# Design review: a minibinder against a MaoC-like domain-containing protein

The target was a MaoC-like domain-containing protein from Pseudomonadota, possibly one domain of a longer chain.

Target sequence: MKSHKPEGIQFLEDRLGQEVVVSKWLVISQEETDAFAKLTDDEDPMHNDPEWAAKTPWGGTIVQAAHVLSLGVATIVNSDIPLDIETDGNSYILNYGYDRVRVISPLRVGHQFRYRVKVVNIHPKSRREFVIKWEVTVEVEGQDKPFMVYESLTYWATDQGLPSI

Starting binder, 91 residues: MRILDDFEATIAEETVIDRDGRRRRVEAVLGIFYMSDGKYYIFVEADVDGRYSGEIDFKEVAASEEELAEALRRLAAALPRLFQRFISKLQ

In silico complex, binder last:
Amino acid sequence: MKSHKPEGIQFLEDRLGQEVVVSKWLVISQEETDAFAKLTDDEDPMHNDPEWAAKTPWGGTIVQAAHVLSLGVATIVNSDIPLDIETDGNSYILNYGYDRVRVISPLRVGHQFRYRVKVVNIHPKSRREFVIKWEVTVEVEGQDKPFMVYESLTYWATDQGLPSI
Amino acid sequence: MRILDDFEATIAEETVIDRDGRRRRVEAVLGIFYMSDGKYYIFVEADVDGRYSGEIDFKEVAASEEELAEALRRLAAALPRLFQRFISKLQ
């Protein structure tokens, strides 16, 4: 019997429960934090007023957790995981949601953070469609506690007759 | 979960003339994944001229070989209507 398992699914199955991506260290600037607040109509001196924030227990402004959550999608999409998005014009991924998101500690604007991503589940939706669950830890350089831990869900479809991206 | 075993077979086939006047070979394709949770994941989809081209509305999960056999019997009963429904979308 011929296997119809996509290469990317085999890659992830071989690594279930393991880290599959560790991103570069990233920084969110004050300018980016201000832009995110404007975009989301949620300005707050905790995020956007360095003078006010200097008086807090953190000693400065902190990033919005939702901003970091949003950037995590790119970490998976831009990784070396063989999802075949561009191959033959038939594959794509979509954000399928989140199961649990916990903010553990604050993250100062300008401080380095990175994503550590484990693949923890793969669930078939069809012969060529899968939901992949990732467990993501956002760690802060020089700090024992992570900023955030969450479960991310990716819908992956292959061989769909769609144009390559 | 892991895919422990998989099965795929054409279970119906028809050649039709589509709305553009082209001859198209349409297949209903059964797929079954036996997963590491001990369950069978059952899908029926359509291929047109050998390429995946959409859904035939049959998706079930069977927790045992007995449930799998029951699901396949339901499929056999429903397939003529489901397959013709897909074909009508091409015409």

The site centred on target residues I122 to F130, a stretch of strand and loop containing P124 and the basic K125, R127 and R128. Beside it lay the target's N-terminal loop, including H4 and K5, and a helix bearing E13 and L16. The starting binder met this surface with its sheet and N-terminal loop.

All structures and binding outcomes here came from prediction, and none was measured. Each step applied substitutions to the running best and was compared with it.

## 1. I3N/E45Y

I3N/E45Y ranked lower than the starting design and was dropped. Binder I3 had rested against target K5 and F130, while E45, on the third strand, had formed a salt bridge with target R127. The variant could not be placed reliably. Losing the acid beside that arginine was a plausible cost, although the two substitutions were not separated.

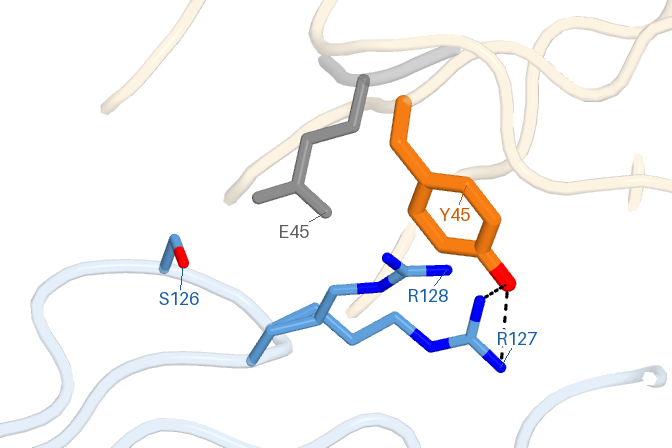
E45Y beside target S126, R127 and R128, with the old side chain gray, the new one orange and target residues blue. These views use one predicted model apiece and draw its polar contacts as dashes; the text follows the consensus of the predictions, so the two can differ.

## 2. S36A

S36A was predicted to be advantageous and became the running best. Neither serine nor alanine at this loop position held a steady contact with the target. Elsewhere, binder R2 and E8 gained salt bridges to target D14 and R128, respectively, while some packing by the binder's N-terminus disappeared. The benefit was presumably indirect, perhaps through loop shape.

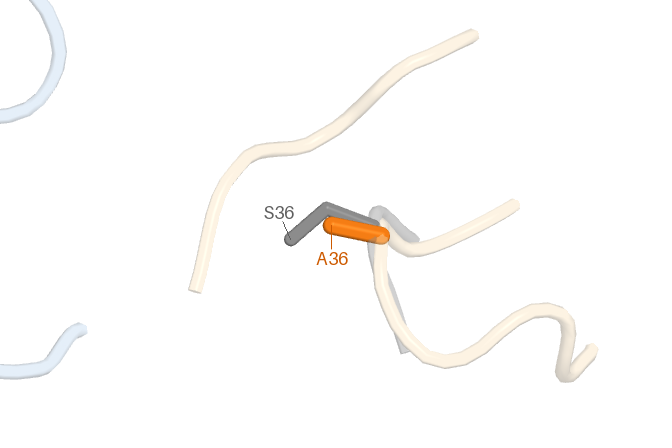
S36A, with no target residue near enough to be drawn.

## 3. E8Y/R24L/F33M/A46W

With E8Y/R24L/F33M/A46W, the modelled interaction got much weaker, and no dependable pose emerged. Binder E8 had paired with target R127 and R128, and F33 had lain against target P124, R127 and F130. Binder A46 had only grazed the target, and R24 had no stable contact. The lost charge, the lost ring or a bulky tryptophan in the sheet could each have contributed.

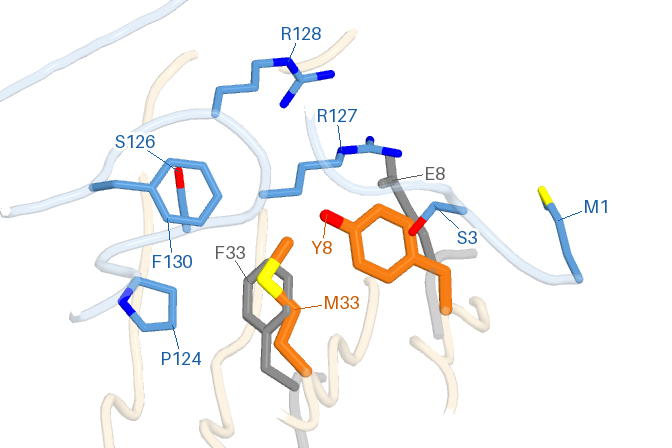
E8Y and F33M with target M1, S3, P124, S126, R127, R128 and F130.

## 4. M35W

M35W ranked lower and was not kept. On the binder's second strand, methionine had touched only target P124. Tryptophan also reached target K5, I9, E13, I122 and F130 and hydrogen-bonded to the I122 backbone, while binder M1 lost its backbone bonds to target N121 and I122. The contacts did not clearly explain the result: a larger footprint was no guarantee of a better design.

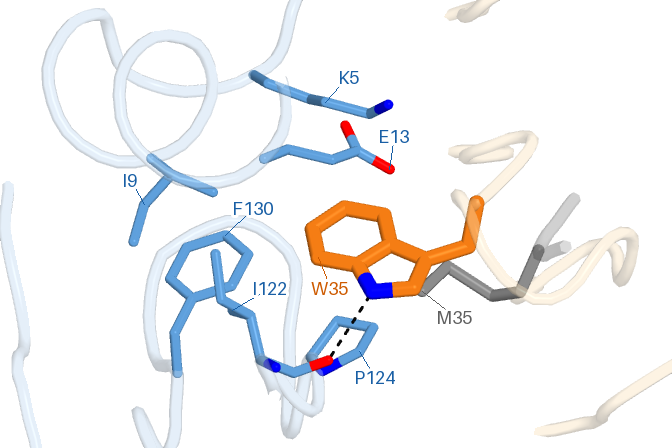
M35W among target K5, I9, E13, I122, P124 and F130.

## 5. R2Q/E45L/A46V/D47H

R2Q/E45L/A46V/D47H was predicted to be severely damaging. Binder E45 and D47, flanking the marginal A46, had both formed salt bridges with target R127, and binder R2 had paired with target D14. The variant gave up these charges and had no reliable placement. Stripping the acids around R127 seemed a likely cause, though it was not isolated.

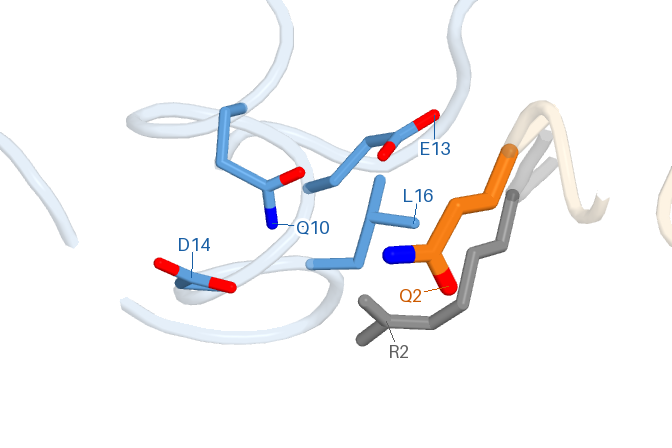
R2Q near target Q10, E13, D14 and L16, with the variant overlaid on the earlier design's pose.

## 6. I3H/E55N

With I3H/E55N, the modelled interaction got much stronger, and both loop substitutions were carried forward. Binder I3 had touched target K5 and made a backbone hydrogen bond to target E13. H3 held no steady contact, and position 55 had none before or after.

The interface shifted around them. Binder M1 and R2 released contacts, D6 gained a salt bridge to target K5, M35 now lay against target K5, E13, I122 and P124, and A36 bonded through its backbone to target E13. Freeing the binder's N-terminus may have let these residues settle in, but neither substitution could be credited alone.

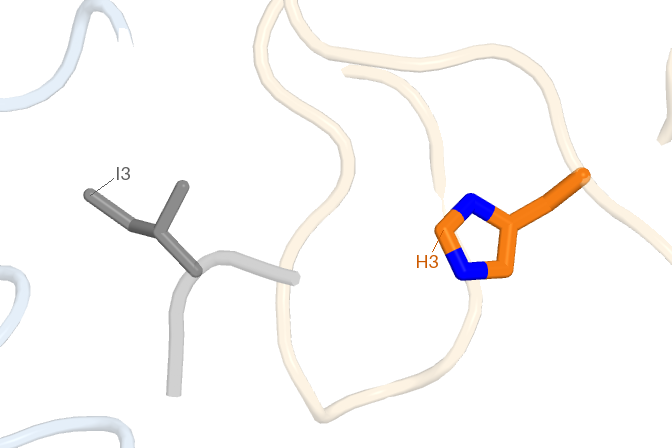
I3H, with the earlier binder overlaid on the variant's pose and no target residue near enough to be drawn.

## 7. V29I/F33Y/E45D/Y52D

V29I/F33Y/E45D/Y52D ranked far lower. Binder I29 and D45 still engaged target R127, and Y33 added a hydrogen bond to its backbone. However, D52 lacked the tyrosine's hydrogen bonds to target S126 and E129, and binder E8 lost its salt bridges to target R127 and R128. Those losses may have outweighed the new bond.

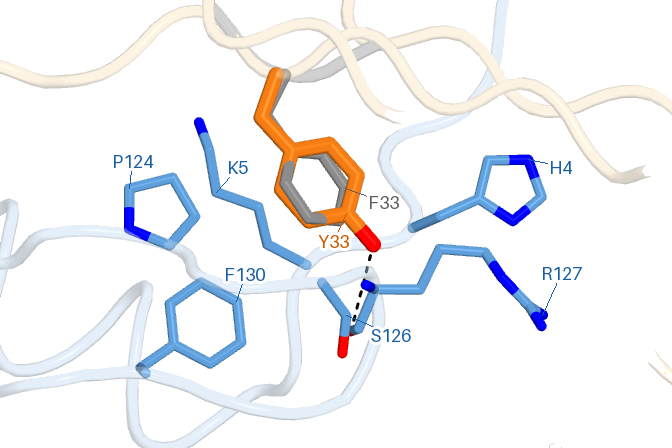
F33Y with target H4, K5, P124, S126, R127 and F130.

## 8. A36G

A36G was predicted to be highly damaging, leaving the binder's placement uncertain. The alanine had nestled against target E13 and hydrogen-bonded to it through the backbone. Glycine can make the same bond, so the missing methyl group or a more flexible loop was the likelier explanation.

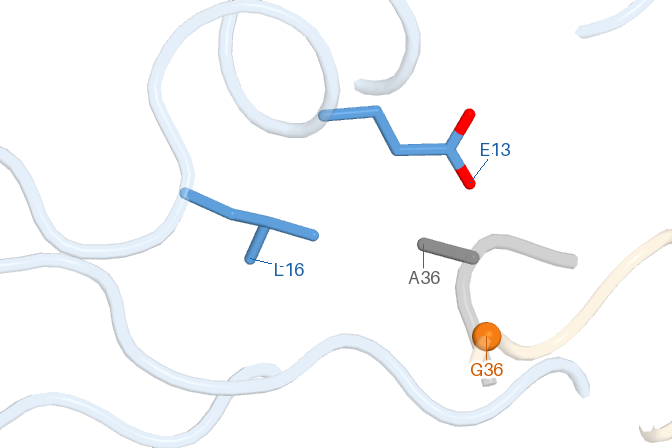
A36G next to target E13 and L16.

## 9. M35V/A36K/E45H/R51T

The modelled interaction got far weaker with M35V/A36K/E45H/R51T, which yielded no trustworthy pose. Valine shortened the side chain that had spanned target K5 to P124, lysine added bulk beside target E13, and histidine removed an acid from target R127. Binder R51 had merely brushed target Q160. Several contact points changed at once, so their individual costs stayed unknown.

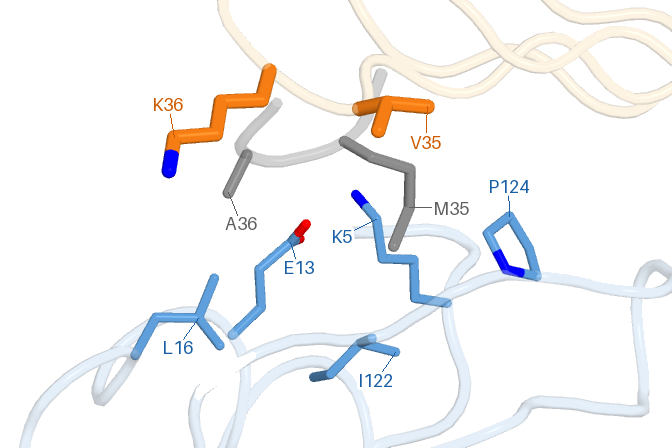
M35V and A36K overlaid on the earlier design's pose, near target K5, E13, L16, I122 and P124.

## 10. E8N/A36S/F43H/E45D

E8N/A36S/F43H/E45D ranked far below the running best and could not be positioned with confidence. Binder F43 had covered target P124 through R127, a job that a smaller, more polar histidine might do poorly. E8N removed the charge facing target R127 and R128. A36S and E45D were milder chemical changes, at target E13 and R127 respectively, but could also have contributed.

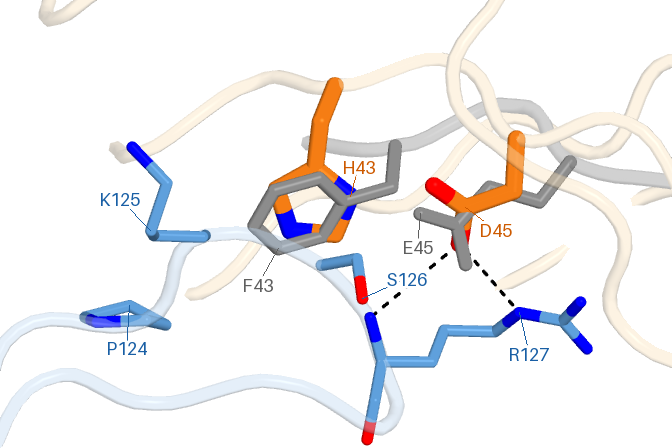
F43H and E45D along target P124, K125, S126 and R127.

## 11. E45D

E45D alone was predicted to be tolerated, ranking about level with the running best, which stayed unchanged. Aspartate kept the salt bridge to target R127 and the hydrogen bond to its backbone. It no longer touched target S126, but binder Y52 gained packing there and on target E129. Charge appeared to matter more than length at this position.

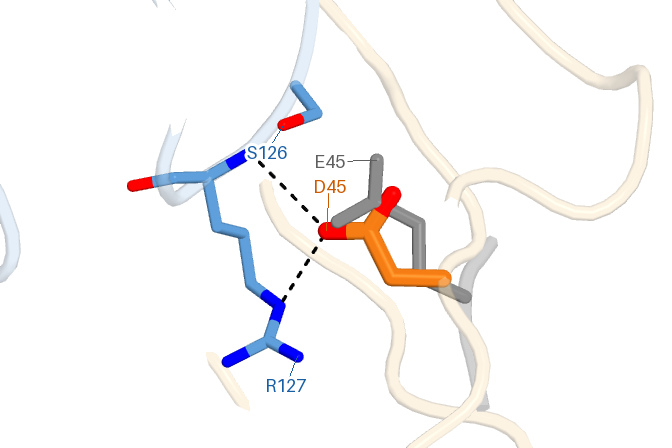
E45D beside target S126 and R127.

## 12. M35A/A36S/E45D/R73E

M35A/A36S/E45D/R73E was predicted to be strongly damaging. Binder A35 reached only target P124, giving up K5, E13 and I122. Binder S36 left target E13 for L16, N121 and I122. D45 kept its hold on target R127, and position 73, on the binder's helix, had no steady contact in either form. Since E45D alone had been tolerated, the changes at 35 and 36 were the leading suspects.

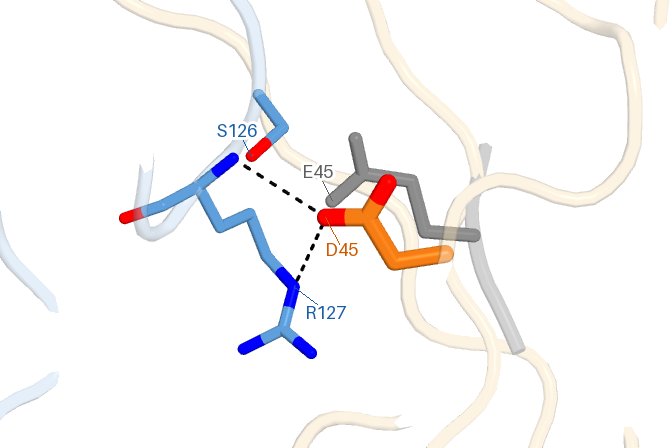
E45D with target S126 and R127.

## 13. D6Q/G31Y/M35Y/Y41N

D6Q/G31Y/M35Y/Y41N ranked much lower, with no credible pose. Binder D6 had formed a salt bridge with target K5, and Y41 had leaned on target H123 and P124. The substitutions removed that charge and that ring, while adding rings at 35 and at 31, where glycine had just reached target R127. Both lost contacts and crowding were possible causes.

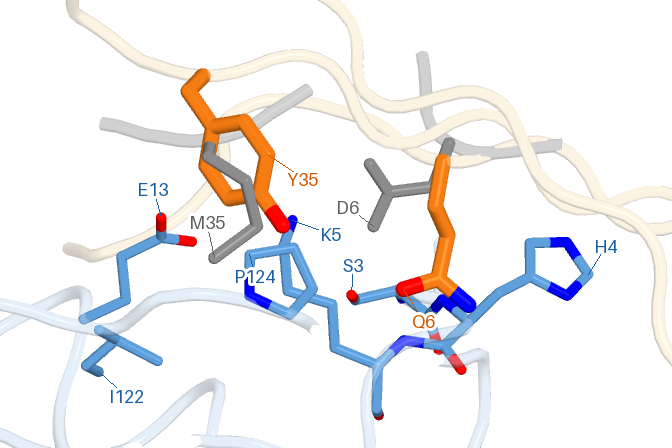
M35Y and D6Q overlaid on the earlier design's pose, near target S3, H4, K5, E13, I122 and P124.

## 14. K59E

The modelled interaction got weaker with K59E. From the binder's fifth strand, lysine had hydrogen-bonded to the backbone of target K125. Glutamate hardly reached that residue, and binder Y52 lost contacts with target S126 and R128. An acid might look attractive near a target lysine, but the partner here was the backbone, which probably needed a hydrogen-bond donor.

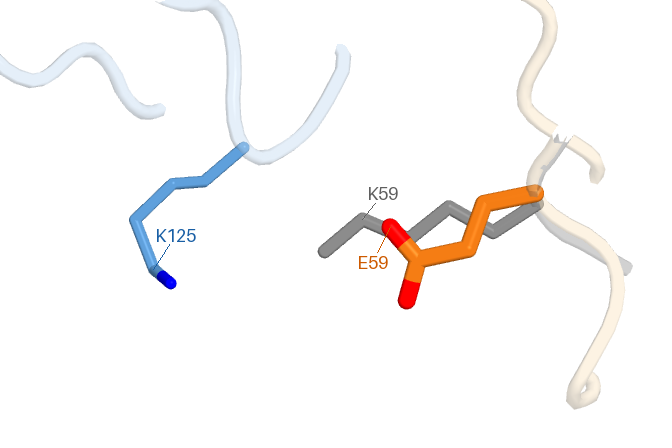
K59E near target K125.

## 15. F43Y/E45Q

F43Y/E45Q was predicted to be very damaging, and the complex could not be modelled confidently. Tyrosine added a hydroxyl to the ring lying along target P124 to R127. Glutamine kept roughly the shape of binder E45 but could not form its salt bridge with target R127. This fitted a need for an acid at 45, although the hydroxyl may also have been costly.

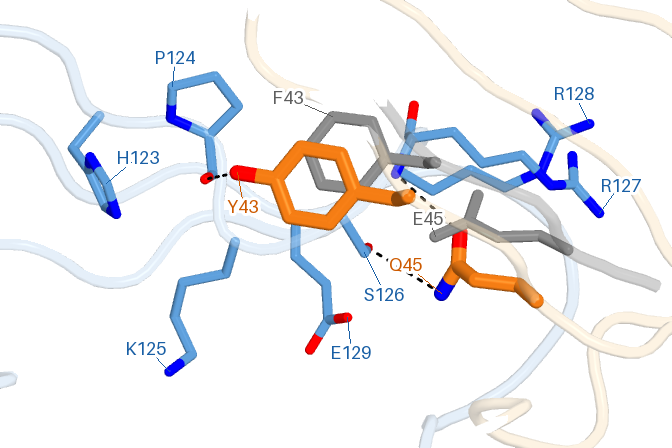
F43Y and E45Q against target H123 through E129.

## 16. I11L/R25H/E45D/I56M

I11L/R25H/E45D/I56M ranked higher and became the running best. Binder positions 11 and 25, in strands, and 56, in a loop, made no lasting target contact before or after, while D45 preserved the bonds to target R127. Binder Y52 gained packing on target S126, E129 and D159, with only D159 new relative to step 11. Because E45D alone had been neutral, the other substitutions probably helped indirectly.

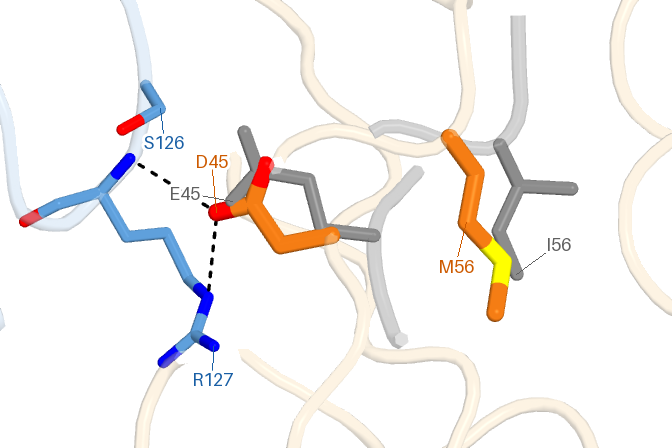
E45D and I56M with target S126 and R127.

## 17. E8P/R22S/M35L/A36Y

With E8P/R22S/M35L/A36Y, the modelled interaction got much weaker, and the variant was dropped. Proline at binder position 8 abolished the salt bridges to target R127 and R128 and may have distorted the first strand. Binder L35 touched only target P124, and D6 and Y34 lost bonds to target K5. Binder Y36 added contacts with target L16, N121 and I122, evidently without compensating. Position 22 stayed outside the interface.

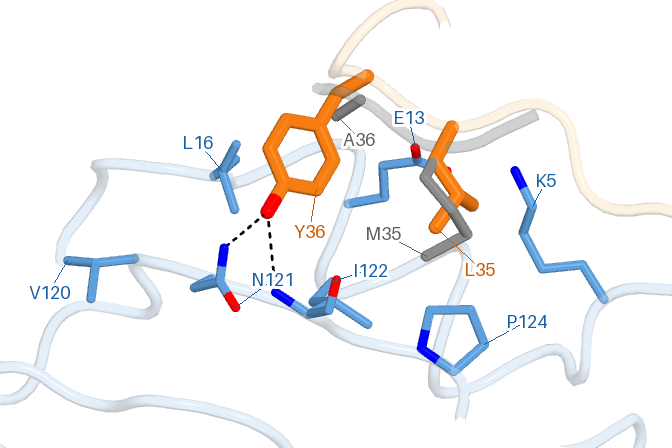
A36Y and M35L among target K5, E13, L16, V120, N121, I122 and P124.

## The best design and what the target favored

The best design came from step 16. It carried I3H/I11L/R25H/S36A/E45D/E55N/I56M, ranked far higher than the start and had a confidently predicted interface.

Final binder: MRHLDDFEATLAEETVIDRDGRRRHVEAVLGIFYMADGKYYIFVDADVDGRYSGNMDFKEVAASEEELAEALRRLAAALPRLFQRFISKLQ

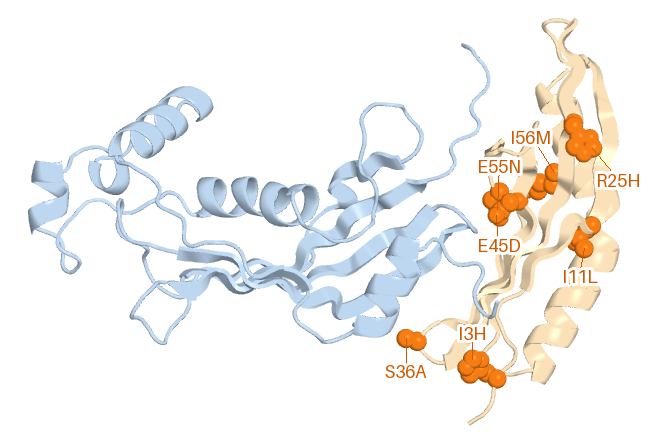
The final complex, with the target pale blue, the binder pale orange and side chains that differ from the start as orange spheres.

The predictions favored acids facing the target's basic residues: binder E8, D45 and D47 around target R127, with E8 also reaching R128, and binder D6 at target K5. Either glutamate or aspartate served at 45. Aromatic packing accompanied these charges, with binder F33 against target H4, K5, R127 and F130, and binder Y41 and F43 around target P124. Binder Y52 supplied hydrogen bonds to target S126 and E129, and binder R51 paired with target D159. Evidence for most of these roles came from contacts and combined substitutions.

Single substitutions gave firmer guidance. The predictions preferred flexible methionine to tryptophan at binder position 35, alanine to serine or glycine at 36, and lysine to glutamate at 59. They disfavored every variant that removed an acid from around target R127, replaced M35 or altered an interface aromatic, even where new contacts appeared. Overall, they favored keeping this acidic and aromatic face intact while varying the loops and positions around it.